# Fitting a minibinder to a cupin domain, side chain by side chain

The starting design is a 70-residue minibinder with three helices. It rests against the strands and neighbouring loops of its target, a ChrR-like cupin domain-containing protein from Anaerostipes. Every structure and outcome here is computed, and nothing comes from a binding measurement.

Target sequence: MKEQKVVDVKRMDWFCRPTSTTGKMFGQKRLVEDPDMGMSIVMNRYPAGFTTERHRHPAAHGFYVLSGQIRSNDEYYGPGTVIWYEEGCIAEHGANAYEDLICLQISNKHFSIEYMDREMN

Starting binder: GLSPRTRRQIEEVIRNAIEYLRNSGEIFTPAYIRAAVRVNVIMWLRKHGVDISDEEREAIIDEVIEEMKR

Structure prediction before any mutation:
Amino acid sequence: MKEQKVVDVKRMDWFCRPTSTTGKMFGQKRLVEDPDMGMSIVMNRYPAGFTTERHRHPAAHGFYVLSGQIRSNDEYYGPGTVIWYEEGCIAEHGANAYEDLICLQISNKHFSIEYMDREMN
Amino acid sequence: GLSPRTRRQIEEVIRNAIEYLRNSGEIFTPAYIRAAVRVNVIMWLRKHGVDISDEEREAIIDEVIEEMKR
């Protein structure tokens, strides 16, 4: 039987994760997960100055900005913005230089992130 | 030395990190899983002022990873 799941982010600890390319640290809280389909909603905290390297997502995914600004493809977007990347899109994102970014990340299925610095020339 | 209580706390950090990653829709390599676990242990050790060698830290991580394969 399936049941409602209620998640209160204020009662959760941040899980600390390194990026695989730079080793820079960011925080994550897992809010919703469908283990069969791989759909997920997570909350990310990217500290000021944080950026990922360019990477390819095999699954479509996106962000909803809660606080701070998300940098995406050289543009900055504030709270209330949704950015959606289609399946296979190359993405690069991070925070601005002076404030932390808090955002939701939504992914629609299981995925393995492919970092561009590991692509064949 | 490392008290039995502190060792159990470190082991719990490792288990929680592994479980967090296993319950994800994102697929991780074994190498990434180990790296992410290591980061969370190091952060915990620093926060709680616990000083152990890199070798002891890695040994505890290895032991818990092996235990969880069963």

On the binder's first helix, Ala17, Tyr20 and Leu21 gather around target Phe15. In the loop that follows, Glu26 and Phe28 meet target Arg17. The second helix lays Tyr32, Val39 and Asn40 along the target strand that carries Cys16 and Pro18.

## Along the target's Phe15 to Pro18 strand

Round 1 tries V39A on the second helix, where the valine touches target Cys16, Pro18 and Met25. Predicted affinity is higher, and the mutation joins the running best. Alanine keeps the contacts with Cys16 and Met25 but gives up Pro18. Its smaller side chain may let the helix settle more comfortably against the strand.

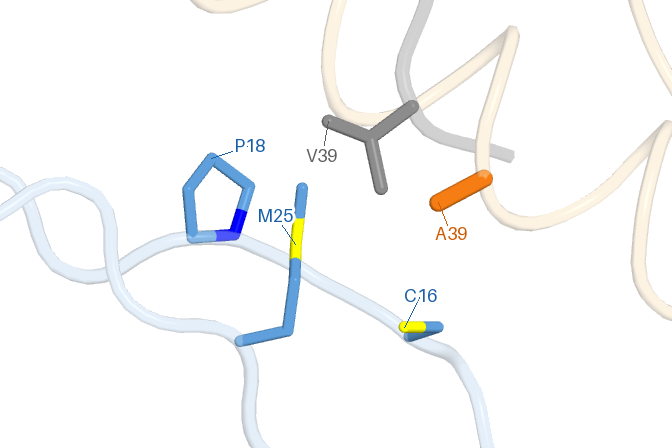
V39A beside target Cys16, Pro18 and Met25, with the old side chain in gray, the new one in orange and target residues in blue. These views use one predicted model apiece and draw its polar contacts as dashes; the text counts only contacts that most of the models share.

Round 2 pairs L21F with A39T. Leu21 leans on target Phe15, and Ala39 on target Cys16 and Met25. The modelled interaction gets weaker, so neither is kept. Phe21 extends its reach to target Arg17 and Pro18, Thr39 loses Met25, and the binder shifts, breaking Tyr32's hydrogen bonds to the target. Added bulk at either position could be responsible.

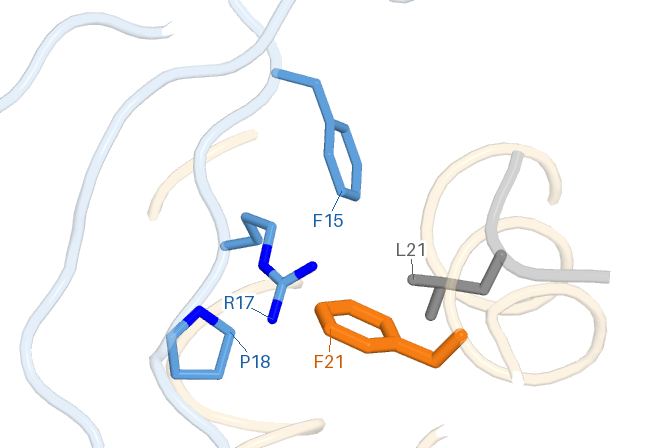
L21F with target Phe15, Arg17 and Pro18.

In round 3, A36W replaces a second-helix alanine that lies against target Arg17. By the model, this variant is far less likely to bind, and it is dropped. It finds no reliable placement on the target, which suggests there is too little room here for an indole ring.

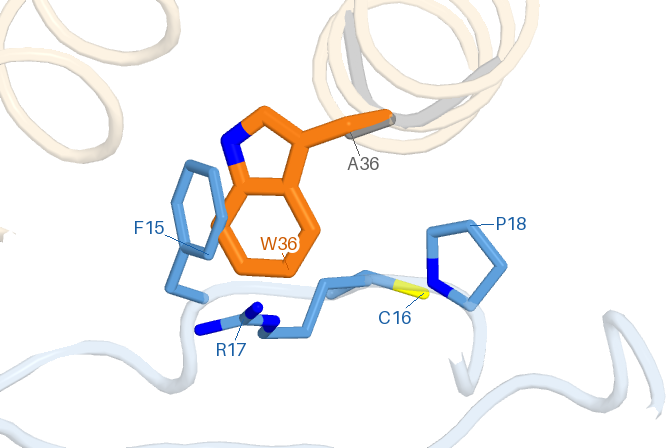
A36W laid onto the earlier design's pose, near target Phe15, Cys16, Arg17 and Pro18.

Round 4 makes F28D in the binder's loop, where the ring rests on target Arg17. The mutation is expected to hurt, and Phe28 stays. Aspartate only grazes the arginine and forms no salt bridge, despite its opposite charge. The short carboxylate probably cannot replace the ring's broad surface.

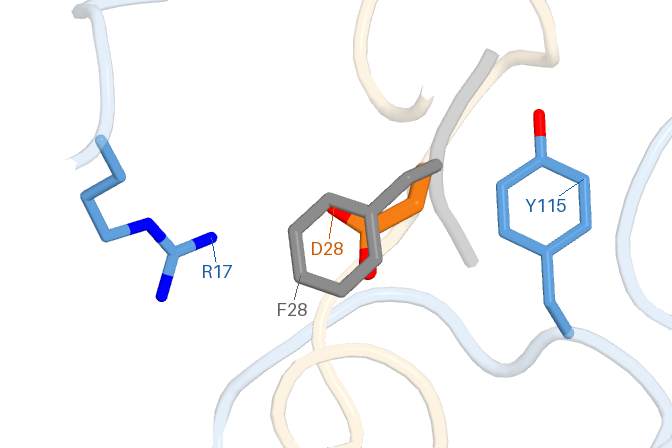
F28D with target Arg17 and Tyr115.

Round 5 combines M43Q and E67Q. Met43, on the second helix, touches target Cys16, while Glu67, on the third, has no lasting target contact. The modelled interaction gets stronger, and both enter the running best. Gln43 hydrogen-bonds to the backbone of target Trp14, although Ala39 loses touch with Cys16. The new bond is a plausible cause, but neither mutation is tested alone.

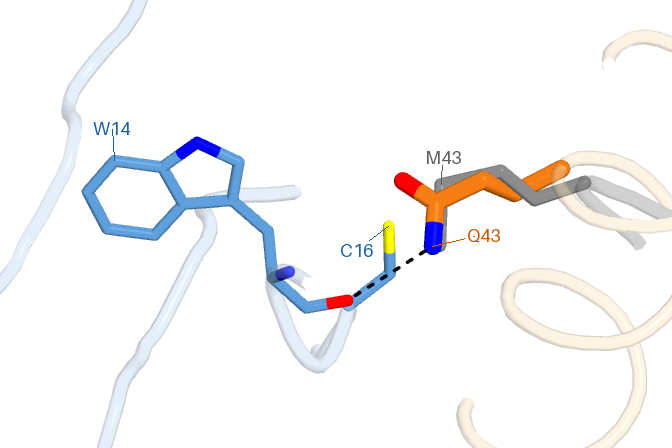
M43Q with target Trp14 and Cys16.

## Polar side chains in and around the interface

Round 6 changes the loop with E26K and F28H. Glu26 forms a salt bridge with target Arg17, which Phe28 now only brushes. Predicted affinity is lower, and the pair is set aside. Lys26 finds no steady partner, and His28 hardly reaches the arginine. A positive charge near Arg17, a more polar ring, or both could explain the loss.

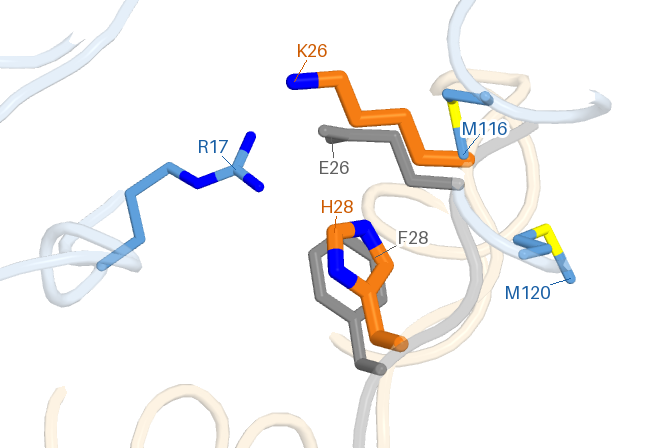
E26K and F28H with target Arg17, Met116 and Met120.

Round 7 tests N40L. Asn40 sits against target Phe15 and Cys16 and hydrogen-bonds to the Cys16 backbone. The modelled interaction gets much weaker, so asparagine remains. Leucine preserves the packing, but its side chain cannot form a hydrogen bond. The binder moves, losing Gln43's bond to target Trp14 and a salt bridge from its Lys47 to target Asp13. Asn40 appears to hold this stretch of helix in register.

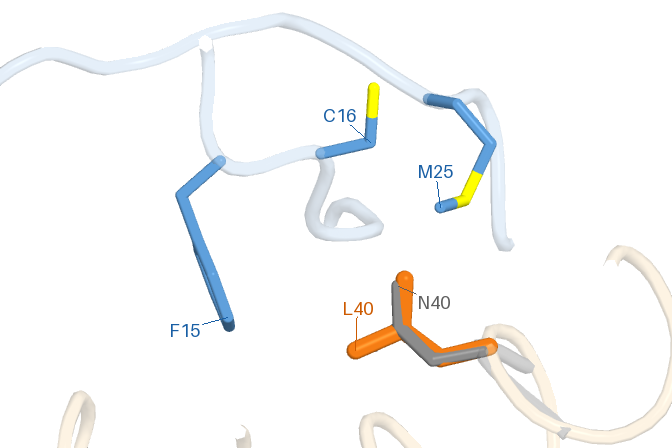
N40L with target Phe15, Cys16 and Met25, the old binder laid onto the new pose.

Round 8 makes R70N at the binder's C-terminus, where arginine has no consistent contact with the target. Predicted affinity is about the same, and the running best stands. Asparagine is equally unengaged, which probably explains the indifference.

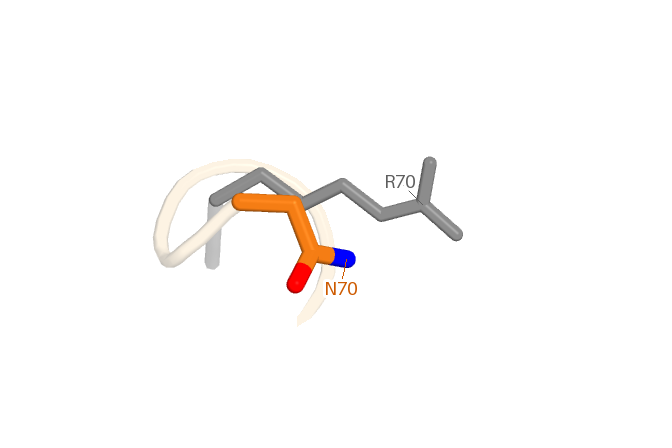
R70N, with no target residue close enough to draw.

With N40S, round 9 revisits the asparagine that touches target Phe15 and bonds to the backbone of target Cys16. The design is less likely to bind, by the model, and is discarded. Serine scarcely reaches either residue. The binder shifts again, and new loop contacts with target Glu33 and Phe111 apparently fail to make up for the lost Gln43 and Lys47 links.

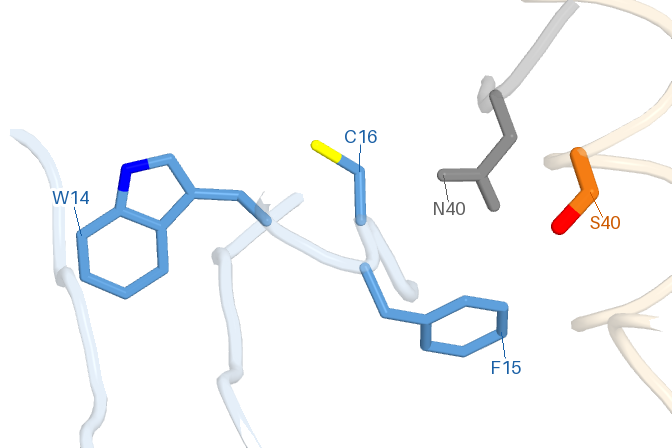
N40S with target Trp14, Phe15 and Cys16.

## The helices around target Phe15 and Cys16

Round 10 brings Y20H and L21I to the first helix. Both original residues touch target Phe15, and Tyr20 also hydrogen-bonds to target Gln28 and, through its backbone, to target Arg30. Predicted affinity is much lower, and both mutations are left behind. The replacements still reach Phe15 and His20 keeps the Gln28 bond, but the Arg30 bond disappears as the pose changes. Side-chain shape may matter here, though the two effects cannot be separated.

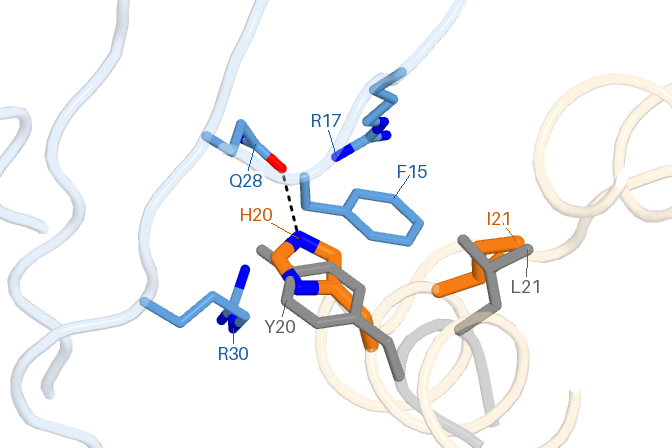
Y20H and L21I with target Phe15, Arg17, Gln28 and Arg30.

In round 11, Q43W replaces the glutamine bonded to the backbone of target Trp14. This is expected to hurt badly, so Gln43 is retained. Tryptophan loses that bond and lies against target Cys16, as methionine did. The position seems better served by a polar partner for the backbone than by hydrophobic bulk.

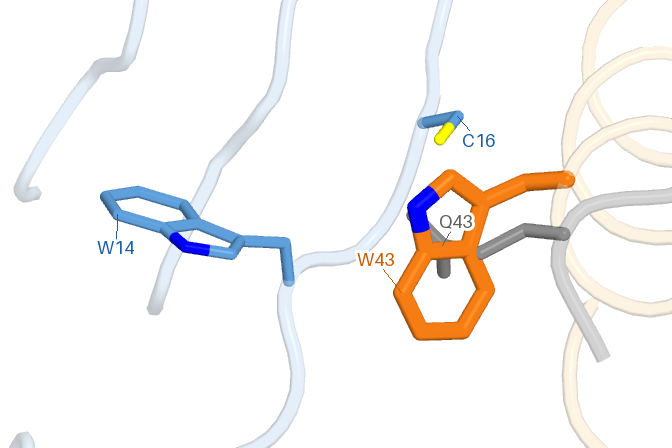
Q43W with target Trp14 and Cys16.

Round 12 tries N40T, where asparagine provides packing against target Phe15 and Cys16 along with a backbone hydrogen bond. The model makes binding far less likely, and the running best is unchanged. Threonine keeps the bond to Cys16 but loses the packing, and the binder again slips from its Gln43 and Lys47 links. Position 40 seems to need bonding and packing together, though the contacts do not explain why serine costs less than leucine or threonine.

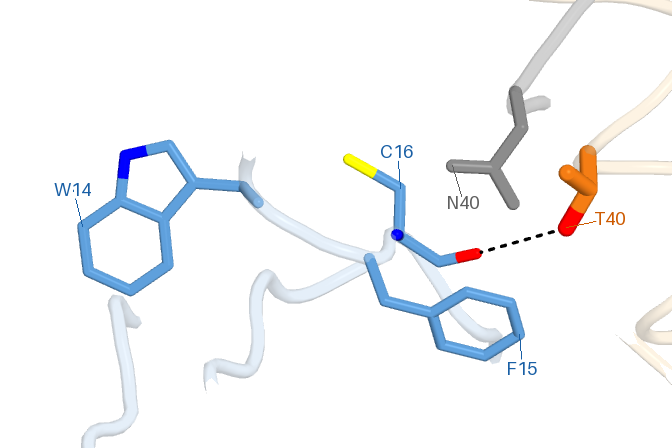
N40T with target Trp14, Phe15 and Cys16.

Round 13 makes A17L at a first-helix alanine facing target Phe15. Predicted affinity falls sharply, and alanine stays. Leucine still touches Phe15, but nearby Tyr20 loses its bond to target Gln28 and changes how it bonds to target Arg30. The larger side chain probably crowds the tyrosine out of its preferred position.

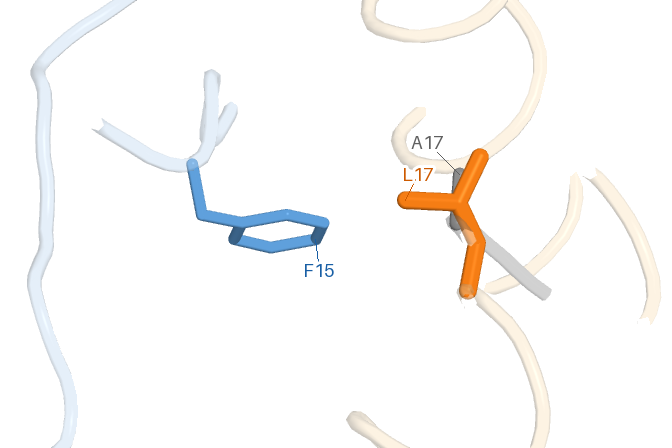
A17L with target Phe15.

## The binder's loop and the helix ends beside it

Round 14 uses E26D to shorten the side chain that forms a salt bridge with target Arg17. The modelled interaction is essentially unchanged, and Glu26 remains. Aspartate makes no steady contact, so the bridge appears to contribute little. Its loss alone is therefore unlikely to explain round 6.

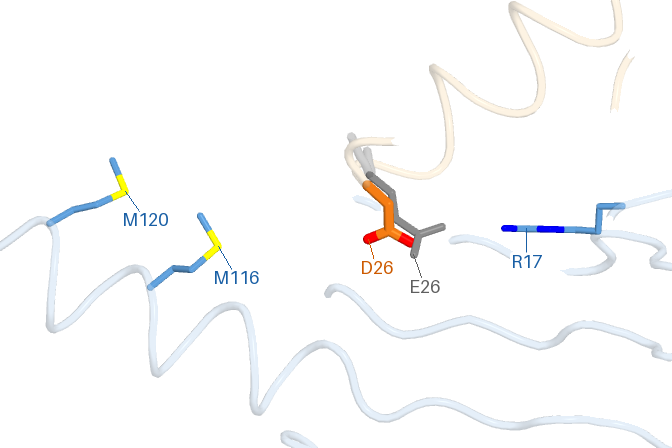
E26D with target Arg17, Met116 and Met120.

Round 15 tests Y32I near the start of the second helix. Tyr32 rests on target Pro18 and hydrogen-bonds to that residue's backbone and to target Arg17. The mutation is expected to help and becomes part of the running best. Isoleucine gives up those bonds and nestles against target Pro18 and Gly23. The binder shifts, bringing Leu21 onto Pro18 and letting Glu26 hydrogen-bond to target Ser20. The new fit presumably outweighs the lost bonds.

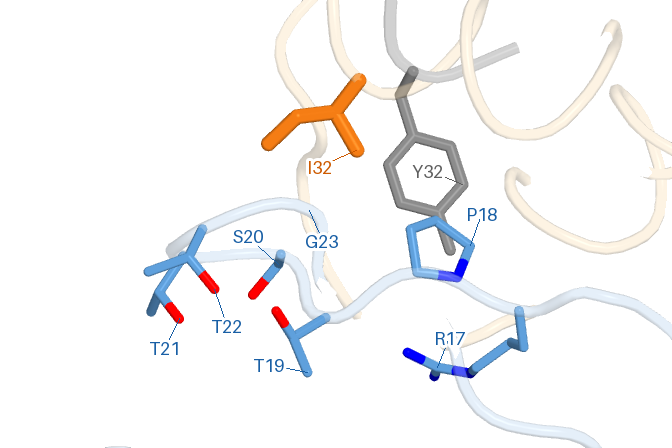
Y32I with the target stretch from Arg17 to Gly23.

In round 16, S24M replaces a loop serine in glancing contact with target Arg17, Arg30 and Phe111. Predicted affinity is lower, so serine is kept. Methionine lies against Arg17, while Phe28 loses a contact with target Thr19. The longer side chain may disturb how the loop sits.

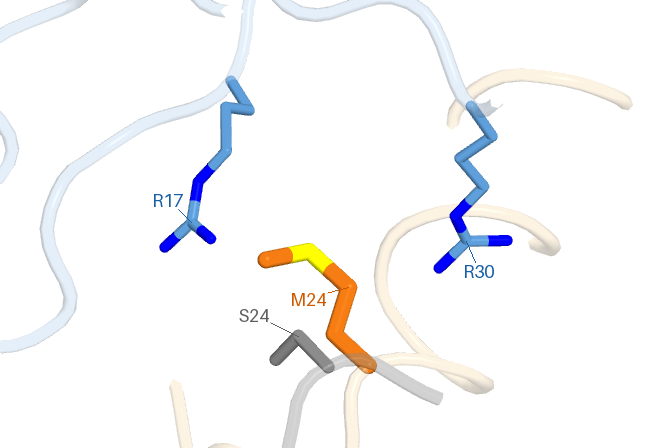
S24M with target Arg17 and Arg30.

Round 17 combines R22K and S24E. Arg22, on the first helix, touches target Met116, and Ser24 skims target Arg17, Arg30 and Phe111. Binding is about as likely as before, by the model, and the pair is not adopted. Glu24 forms salt bridges with both target arginines, while Lys22 loses Met116. The effects may cancel, or the bridges may barely repay the cost of stripping water from the charges.

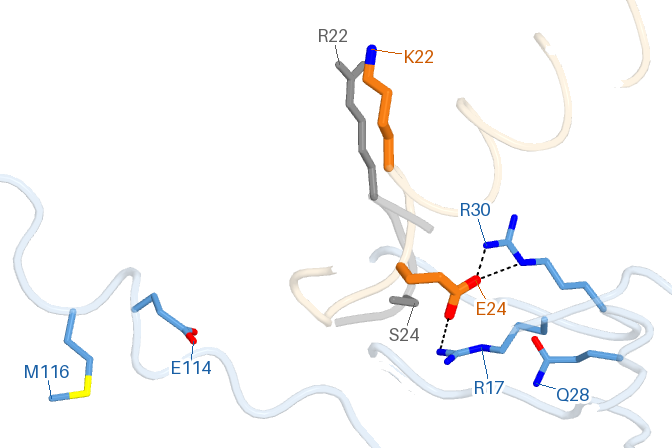
S24E and R22K with target Arg17, Gln28, Arg30, Glu114 and Met116.

Round 18 makes F28I, at a ring that now spans target Pro18, Thr19 and Ser20. The modelled interaction gets far weaker, and phenylalanine stays. Isoleucine manages only a faint contact with target Arg17. Leu21, Glu26 and Ile32 also lose their packing against target Pro18, Ser20 and Gly23, respectively, suggesting that the ring supports the surrounding fit.

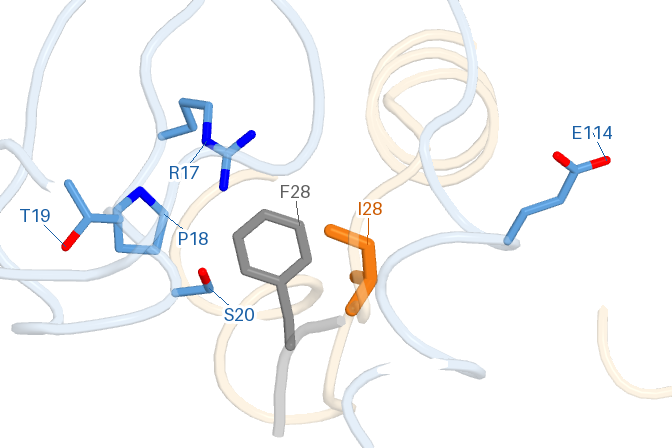
F28I with target Arg17, Pro18, Thr19, Ser20 and Glu114.

## The whole interface

The best design overall comes from round 15 and carries Y32I, V39A, M43Q and E67Q. Its predicted affinity is far higher than the starting design's, and its interface is modelled with confidence.

Final binder: GLSPRTRRQIEEVIRNAIEYLRNSGEIFTPAIIRAAVRANVIQWLRKHGVDISDEEREAIIDEVIEQMKR

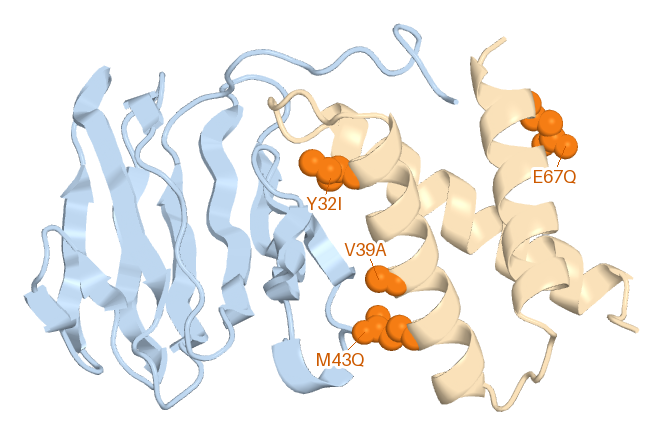
The final complex, with the target in pale blue, the binder in pale orange and side chains that differ from the start as orange spheres.

The predictions favor a binder that follows the target from Trp14 to Ser20, offering amides to its backbone and well-fitted nonpolar surfaces to its side chains. On the second helix, that means Asn40 bonded to target Cys16 and Gln43 bonded to target Trp14, with Lys47 reaching target Asp13. Alanines suit positions 36 and 39, and isoleucine suits position 32.

Around target Phe15, the model prefers a small Ala17 alongside Tyr20 and Leu21, although the latter two are changed only in paired mutations. In the loop, it favors a hydrophobic aromatic ring at position 28, while salt bridges from positions 24 and 26 bring no clear benefit.

The changes to avoid, by these predictions, are bulky side chains at binder positions 17, 36 and 43, methionine at 24, and replacements for Asn40 or Phe28.